Engineer: The target is a bacterial HTH arsR-type domain-containing protein: MIHKALSNKTRSDIMTWLKHPEDHFDEKPYLDQGLSFRTGICVGDIQAKSGLAQSVISSYLLTMQKAGLLESERIGKWTYYRRNEKQIKAFADYVQHQL

The starting antibody Fv, numbered sequentially along its heavy (H:) and light (L:) chains, is: VH: QVQLQESGAELVRPGASVKLSCKASGYDFIDNPFNWVKQRPGQGLEWIGNITPEKGKINYNQKFKDKATLTVDKSSNTAYIQLSSPTSEDSAVYYCTRLYLMRFYWGQGTTLTVSA VL: DIQLTQSPALMSASPGEKVTMTCSASSSVDMFYWYQQKPRSSPKPWIYLTQSLVSGVPARFSGSGSGTSYSLTISSMEAEDAATYYCQQYESGLSTFGGGTKLELK

Predicted structure:
Amino acid sequence: MIHKALSNKTRSDIMTWLKHPEDHFDEKPYLDQGLSFRTGICVGDIQAKSGLAQSVISSYLLTMQKAGLLESERIGKWTYYRRNEKQIKAFADYVQHQL
Amino acid sequence: QVQLQESGAELVRPGASVKLSCKASGYDFIDNPFNWVKQRPGQGLEWIGNITPEKGKINYNQKFKDKATLTVDKSSNTAYIQLSSPTSEDSAVYYCTRLYLMRFYWGQGTTLTVSA
Amino acid sequence: DIQLTQSPALMSASPGEKVTMTCSASSSVDMFYWYQQKPRSSPKPWIYLTQSLVSGVPARFSGSGSGTSYSLTISSMEAEDAATYYCQQYESGLSTFGGGTKLELK
Repeated sequence: MIHKALSNKTRSDIMTWLKHPEDHFDEKPYLDQGLSFRTGICVGDIQAKSGLAQSVISSYLLTMQKAGLLESERIGKWTYYRRNEKQIKAFADYVQHQL
Repeated sequence: QVQLQESGAELVRPGASVKLSCKASGYDFIDNPFNWVKQRPGQGLEWIGNITPEKGKINYNQKFKDKATLTVDKSSNTAYIQLSSPTSEDSAVYYCTRLYLMRFYWGQGTTLTVSA
Repeated sequence: DIQLTQSPALMSASPGEKVTMTCSASSSVDMFYWYQQKPRSSPKPWIYLTQSLVSGVPARFSGSGSGTSYSLTISSMEAEDAATYYCQQYESGLSTFGGGTKLELK
């Protein structure tokens, strides 16, 4: 499931963007709303950076969340995604010990 | 849990400088704005302005830009409002509020009385 | 600055009546809030982000709206609901409050 979620270049790019969101997104709008990058990046910003249709990005984000790579949070009408650092660490630890 | 503790009630004479404080606690201190709100007796709520702690960015309601000076001490998580040349028009309850996760959290209010 | 106009300024309702009050913005806003205030008390957050009830707010309250038009509704008036209600918007680092709607028990 994790391997399949990362086999797409855009999905891998999303993981990269969310690892260091300060390099890819503007935090000011988030701070103005009492949020931060620790809350996650909204679907609209991820879609805008990807250049893909919203339905495509929503499908990718759901696939990556189902695989345990992402967490989401709904605040108001918006959904924010961030890396699931605990699960990513657990996967990395498994690979290190099994390989 | 977000908590805002404002300074105690003040009684001042006209023209005496006054500075009210609001200390935040109960969550990660980040660049969320502190807001100040004024309410005169029997009157509505007026937004004065806000300040972001880390970047120090200030927005004022135009009505208050020559009356109020907003500052923040990041090390103590404390925001301040200083009122220049207080008059009886400045007698009010001053509320500190803070936006966190798109919700406003309120302090208990500080009553300022400017005596004649 | 975005102006908020609350209507009516004053209204009365009997126990059990449905109550609706409105708040109109001079231009479109996204972050919208309601407060309840009783005499000699601080304003209490009541509804946040248009429709979400603050913890402890009775289920008879609801909020709705979008763009420039927002409302607060009480499905069945109770004596404890008599208070002044304020709307607030927050947009791009700036905020304003409406003038208030005073709701009295008839």

Analyst: Every structure and binding outcome here is computed, not measured.

Engineer: Take H:D28Q/H:I30V in CDR-H1 with H:L101I in CDR-H3. The starting design has no dependable pose, so the old residues have no known partners. Is this a stronger or a weaker candidate?

Analyst: Weaker, the prediction suggests. Removing a charge and reshaping two hydrophobic side chains leaves the pose unresolved, so the starting design remains the incumbent.

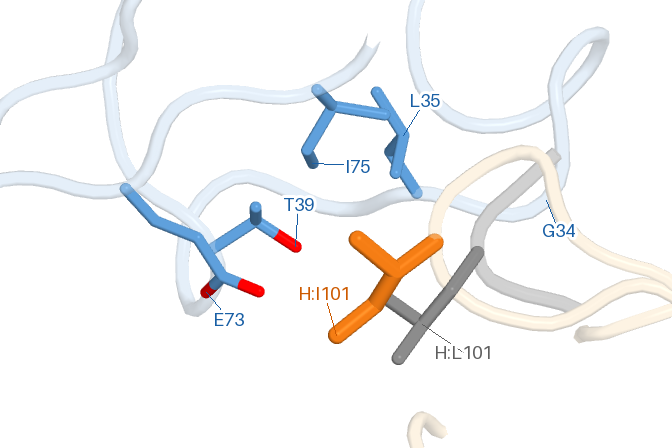
H:L101I near target G34, L35 and I75, with the old side chain gray, the new one orange and target residues blue. In every panel, a dashed line is a polar contact in that particular model; some don't hold up in repeat predictions, and the text doesn't count them.

Engineer: How would you tag H:D31N/H:N32L in CDR-H1 plus H:L99I in CDR-H3: better, worse or tie?

Analyst: Worse, as predicted. The design is less polar, but it has no reliable placement to explain the decline.

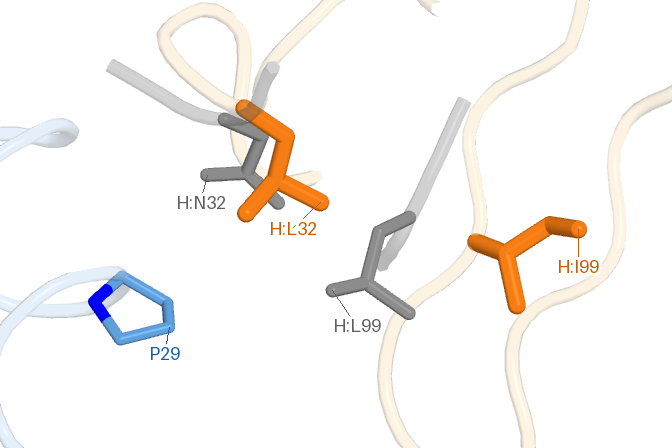
H:N32L and H:L99I near target P29, with the old binder laid onto the new pose.

Engineer: Does H:K55T/H:L101F/L:Y90L, spanning CDR-H2, CDR-H3 and CDR-L3, disrupt association with the target?

Analyst: Yes, predicted association suffers. The pose is still uncertain, and no single substitution can be blamed.

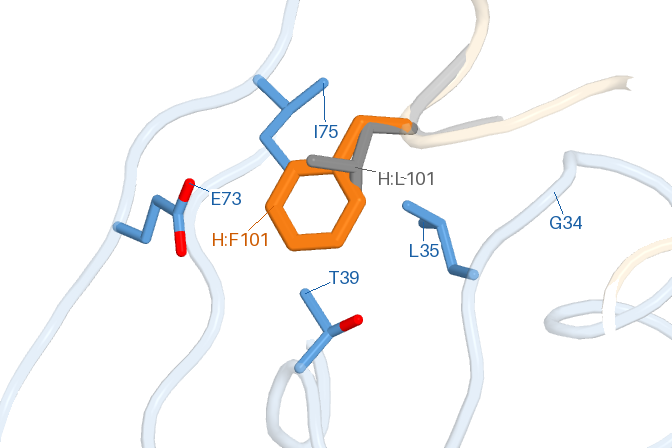
H:L101F near target G34, L35 and I75.

Engineer: Suppose I say H:D31N alone, swapping an acid for its neutral amide, impairs recognition. True?

Analyst: True, modelled recognition is impaired. The aspartate's charge may be useful, though no trustworthy pose shows how.

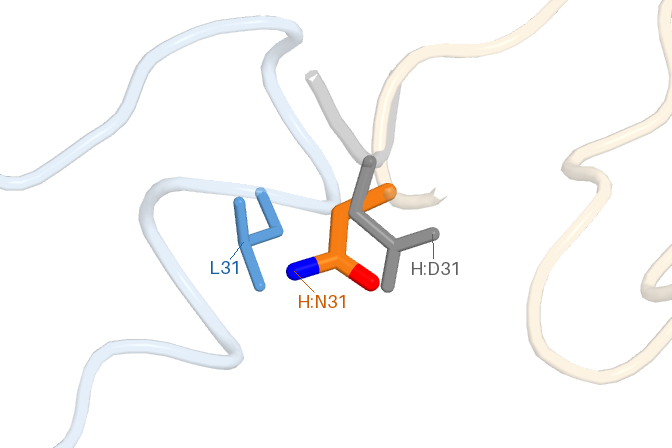
H:D31N beside target L31.

Engineer: Would H:Y100L, replacing an aromatic ring in CDR-H3, make a stronger or a weaker candidate?

Analyst: Weaker, by prediction. Tyrosine is preferred, but with neither version settling on the target, contacts cannot say why.

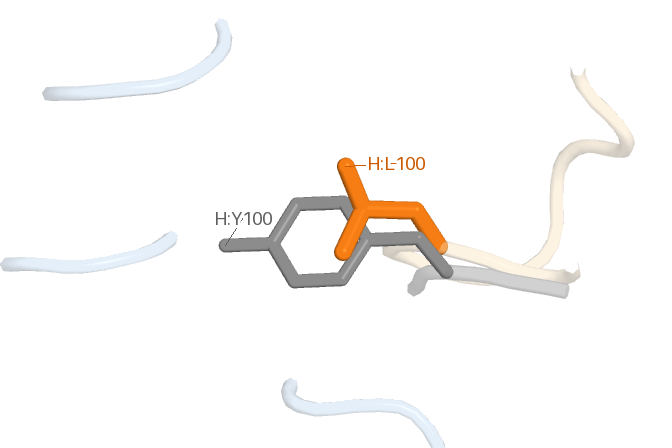
H:Y100L, with the old binder laid onto the new pose and no target residue close enough to draw.

Engineer: Better, worse or tie for H:P33I/H:K55S/H:Y100S, which touches each heavy-chain CDR?

Analyst: The computed verdict is worse. Losing a proline and a bulky tyrosine could loosen the loops, but that is conjecture without a dependable pose. The starting design is still the incumbent.

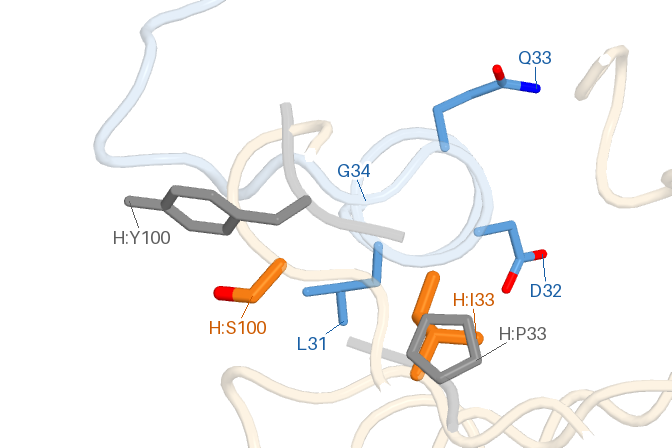
H:P33I and H:Y100S near target L31, D32, Q33 and G34.

Engineer: Does H:K57E/H:L99I/L:S92G disrupt association? It reverses a charge in CDR-H2, moves a branch point in CDR-H3 and removes a side chain in CDR-L3.

Analyst: No, predicted association improves greatly, and this becomes the incumbent. A defined pose appears. H:E57 forms a salt bridge with target K28, H:I99 rests against target Q33, and L:G92 has no consistent partner. Glutamate plausibly suits a spot where lysine would face another positive charge, but the substitutions arrive together, so none earns the credit alone.

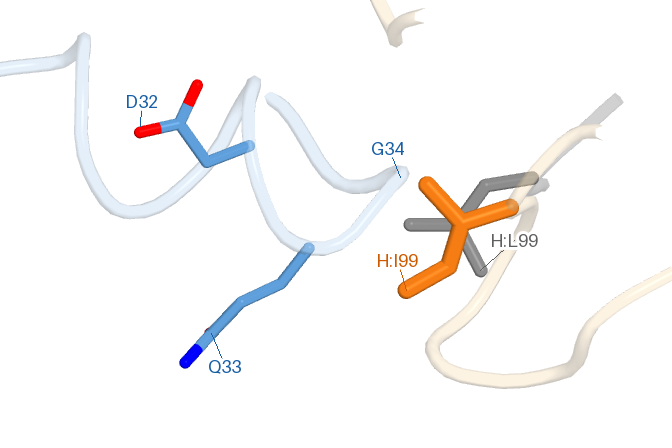
H:L99I beside target D32, Q33 and G34.

Engineer: From that incumbent, H:I99S replaces the isoleucine lying against target Q33. Is it true that this impairs recognition?

Analyst: True, in the prediction. Serine still meets target Q33 and adds hydrogen bonds to the backbone of target D32 and G34, but H:M102 loses its packing with target L35. Isoleucine's bulk may help hold CDR-H3 in shape, which the extra hydrogen bonds apparently cannot make up for.

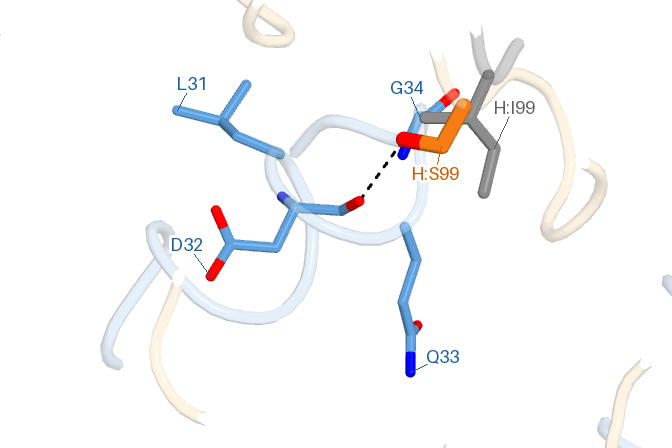
H:I99S near target L31, D32, Q33 and G34.

Engineer: L:Y90 in CDR-L3 leans on target D32 and hydrogen-bonds to its backbone. Is L:Y90Q stronger or weaker?

Analyst: Much weaker, the model suggests, and the defined pose is lost. Glutamine can hydrogen-bond too, but its flexible, polar side chain may fit this space poorly. The incumbent stays.

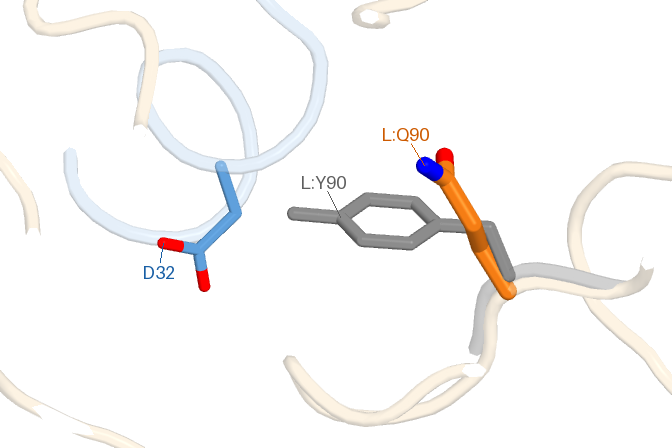
L:Y90Q near target D32, with the variant laid onto the earlier design's pose.

Engineer: H:Y100 only grazes target G34. How do you tag H:Y100F: better, worse or tie?

Analyst: Worse, by a large predicted margin. Phenylalanine still brushes target G34, but the pose shifts. That light contact does not explain the loss. The hydroxyl may support the binder's own structure, which would also fit the earlier decline with leucine.

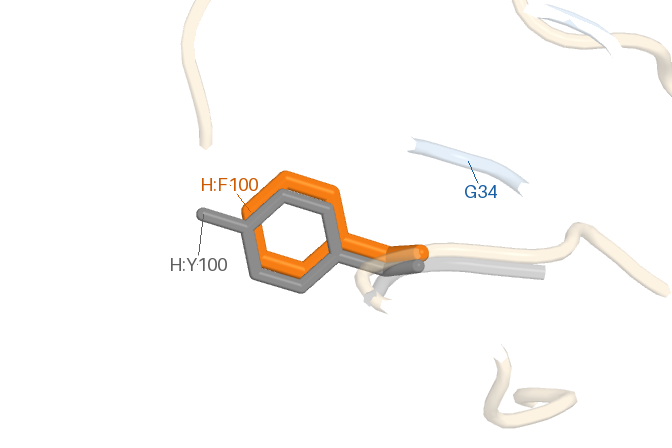
H:Y100F beside target G34.

Engineer: Consider H:I30T/H:L101R/L:L49K. H:I30 skims target L31, L35 and R38, H:L101 shares a backbone hydrogen bond with target G34, and L:L49 in CDR-L2 packs against target I75. Is association disrupted?

Analyst: Yes, severely, according to the prediction. H:R101 keeps the backbone bond, meets target L35 and forms a salt bridge with target E73, while H:N32 gains hydrogen bonds to the backbone of target L31 and L35. H:T30 remains peripheral. However, L:K49 merely brushes target G76, H:M102 leaves target L35 and W78, and L:D30 also leaves target W78. The lost hydrophobic packing probably outweighs the polar gains.

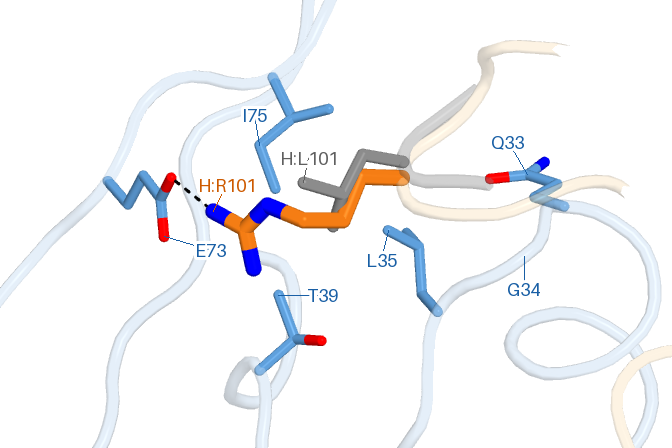
H:L101R near target G34, L35, E73 and I75.

Engineer: H:D31Y/H:L101F/L:L49P changes residues that touch target L31, G34 and I75, respectively. I claim it impairs recognition. True?

Analyst: True, predicted recognition falls sharply and no reliable pose remains. The new rings may crowd the interface, or proline may distort CDR-L2 and give up the contact with target I75. This design cannot separate those possibilities.

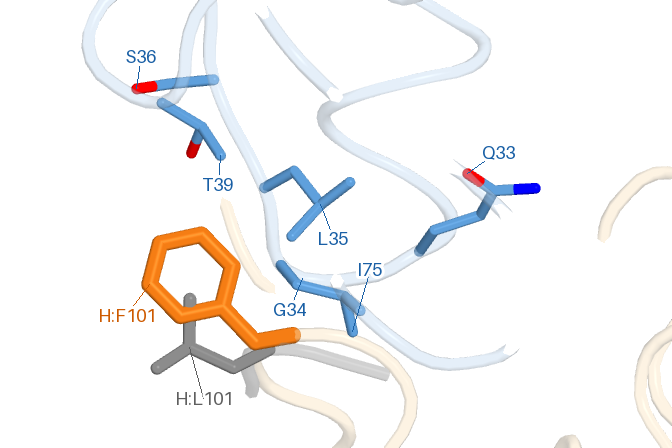
H:L101F near target G34, L35 and I75, with the variant laid onto the earlier design's pose.

Engineer: In H:I30T/H:N32D/H:I99L, the lightly engaged H:I30 changes along with H:N32, which lies against target G34, and H:I99, against target Q33. Stronger or weaker?

Analyst: Far weaker in the prediction, with no settled pose. Aspartate lacks asparagine's hydrogen-bond donor and brings charge close to the target backbone, while leucine undoes an earlier substitution. Either could contribute, as could the threonine.

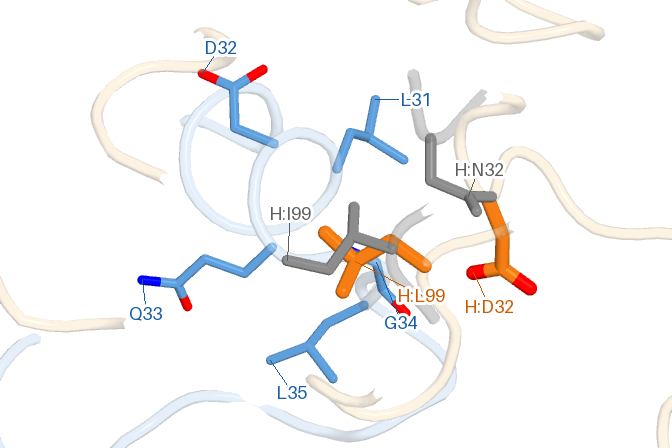
H:I99L and H:N32D near target L31, D32, Q33, G34 and L35.

Engineer: Now H:F29Y/H:E57D/H:M102T. H:F29 grazes target R38, and H:E57 pairs with target K28. H:M102 packs against target Q33, L35, I75 and W78, and makes a backbone hydrogen bond with that Q33. Better, worse or tie?

Analyst: Much worse, as computed, and the pose becomes unreliable. Threonine is probably too short to span the patch methionine covers, and aspartate has less reach toward target K28. Neither effect is isolated, and the incumbent is unchanged.

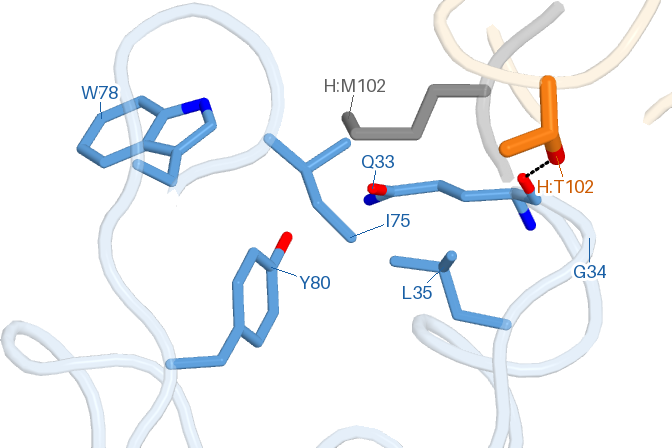
H:M102T near target Q33, L35, I75 and W78.

Engineer: L:Y90A removes the ring that rests on target D32 and the hydroxyl that bonds to its backbone. Does that disrupt association?

Analyst: No, predicted association improves, and this is the new incumbent. L:A90 has no persistent target contact, so contacts do not explain the gain. The tyrosine's interactions appear dispensable. Perhaps a small side chain lets the loops settle, whereas glutamine takes up room without fitting well.

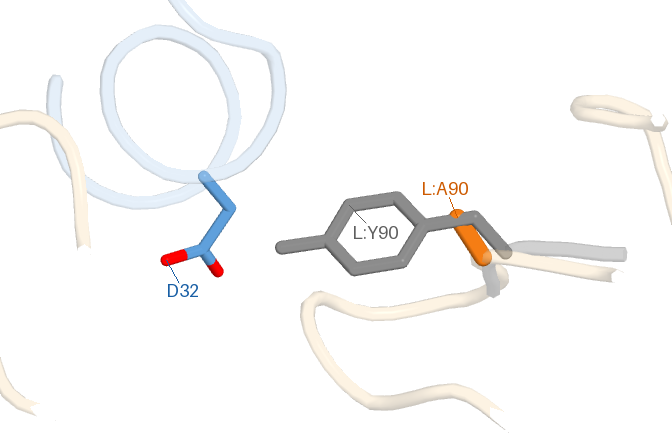
L:Y90A near target D32.

Engineer: Add H:I30D/L:M31F/L:S52M to that incumbent. H:I30 now skims target L31, L35 and S36, L:M31 in CDR-L1 lies against target Q33, and L:S52 in CDR-L2 has no regular partner. Recognition is impaired: true?

Analyst: Not true. Predicted recognition improves, and the design becomes the incumbent. H:D30 packs against and hydrogen-bonds to target S36, and forms a salt bridge with target R38. L:F31 keeps target Q33 and reaches W78, while L:M52 has no lasting contact. The backbones of H:D28 and L:A90 also gain hydrogen bonds, to target R38 and Q33 respectively. An acid beside arginine and a ring beside tryptophan are both plausible benefits, though their shares are unknown.

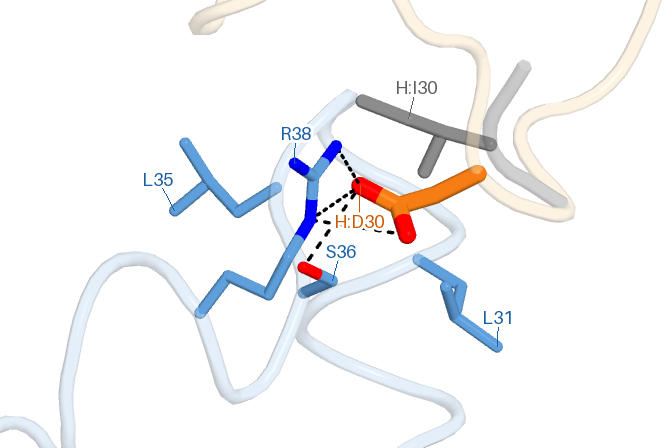
H:I30D near target L31, L35, S36 and R38.

Engineer: Which design is best overall?

Analyst: That last one, carrying H:I30D/H:K57E/H:L99I/L:M31F/L:S52M/L:Y90A/L:S92G. It is predicted to bind far better than the starting design, with moderate confidence in its interface.

Its sequence is: VH: QVQLQESGAELVRPGASVKLSCKASGYDFDDNPFNWVKQRPGQGLEWIGNITPEKGEINYNQKFKDKATLTVDKSSNTAYIQLSSPTSEDSAVYYCTRIYLMRFYWGQGTTLTVSA VL: DIQLTQSPALMSASPGEKVTMTCSASSSVDFFYWYQQKPRSSPKPWIYLTQMLVSGVPARFSGSGSGTSYSLTISSMEAEDAATYYCQQAEGGLSTFGGGTKLELK

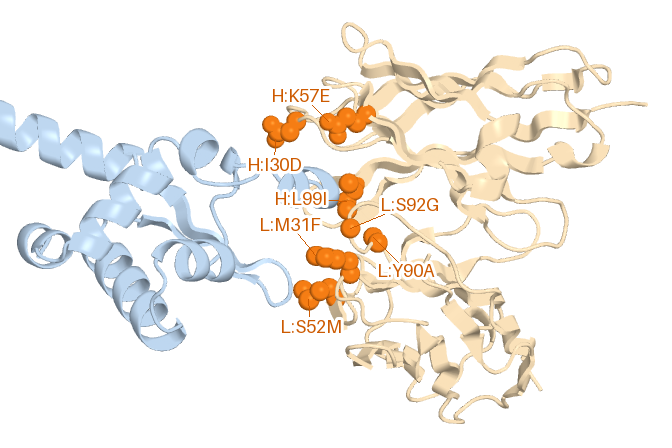
The whole final complex, with the target pale blue, the binder pale orange and side chains that differ from the start as orange spheres.

Engineer: So what does this target want from a binder?

Analyst: The predictions favor a CDR-H3 that lies along target Q33 and G34, where a helix gives way to a loop. H:L101 and H:M102 make backbone hydrogen bonds there, and branched, hydrophobic H:I99 packs alongside. The long, nonpolar side chain of H:M102 also covers target L35 and the strand residues I75 and W78. Hydrophobic L:L49 and aromatic L:F31 extend that packing, on target I75 and W78 respectively.

Around this core, they favor acids facing basic residues: H:D30 at target R38 and L:D30 at target K77. H:E57 is carried forward too, although its salt bridge with target K28 is not among the final contacts. H:D31 rests on target L31, and the neutral amide of H:N32 suits the backbone of target L31 and L35. Tyrosine is preferred at H:100 and alanine at L:90.

They disfavor serine at H:99, glutamine at L:90 and removing the hydroxyl of H:Y100. Shortening H:M102 or putting lysine or proline at L:49 also looks risky, though those appear only in combinations. Above all, the predictions argue against trading the hydrophobic packing on target L35, I75 and W78 for extra polar contacts.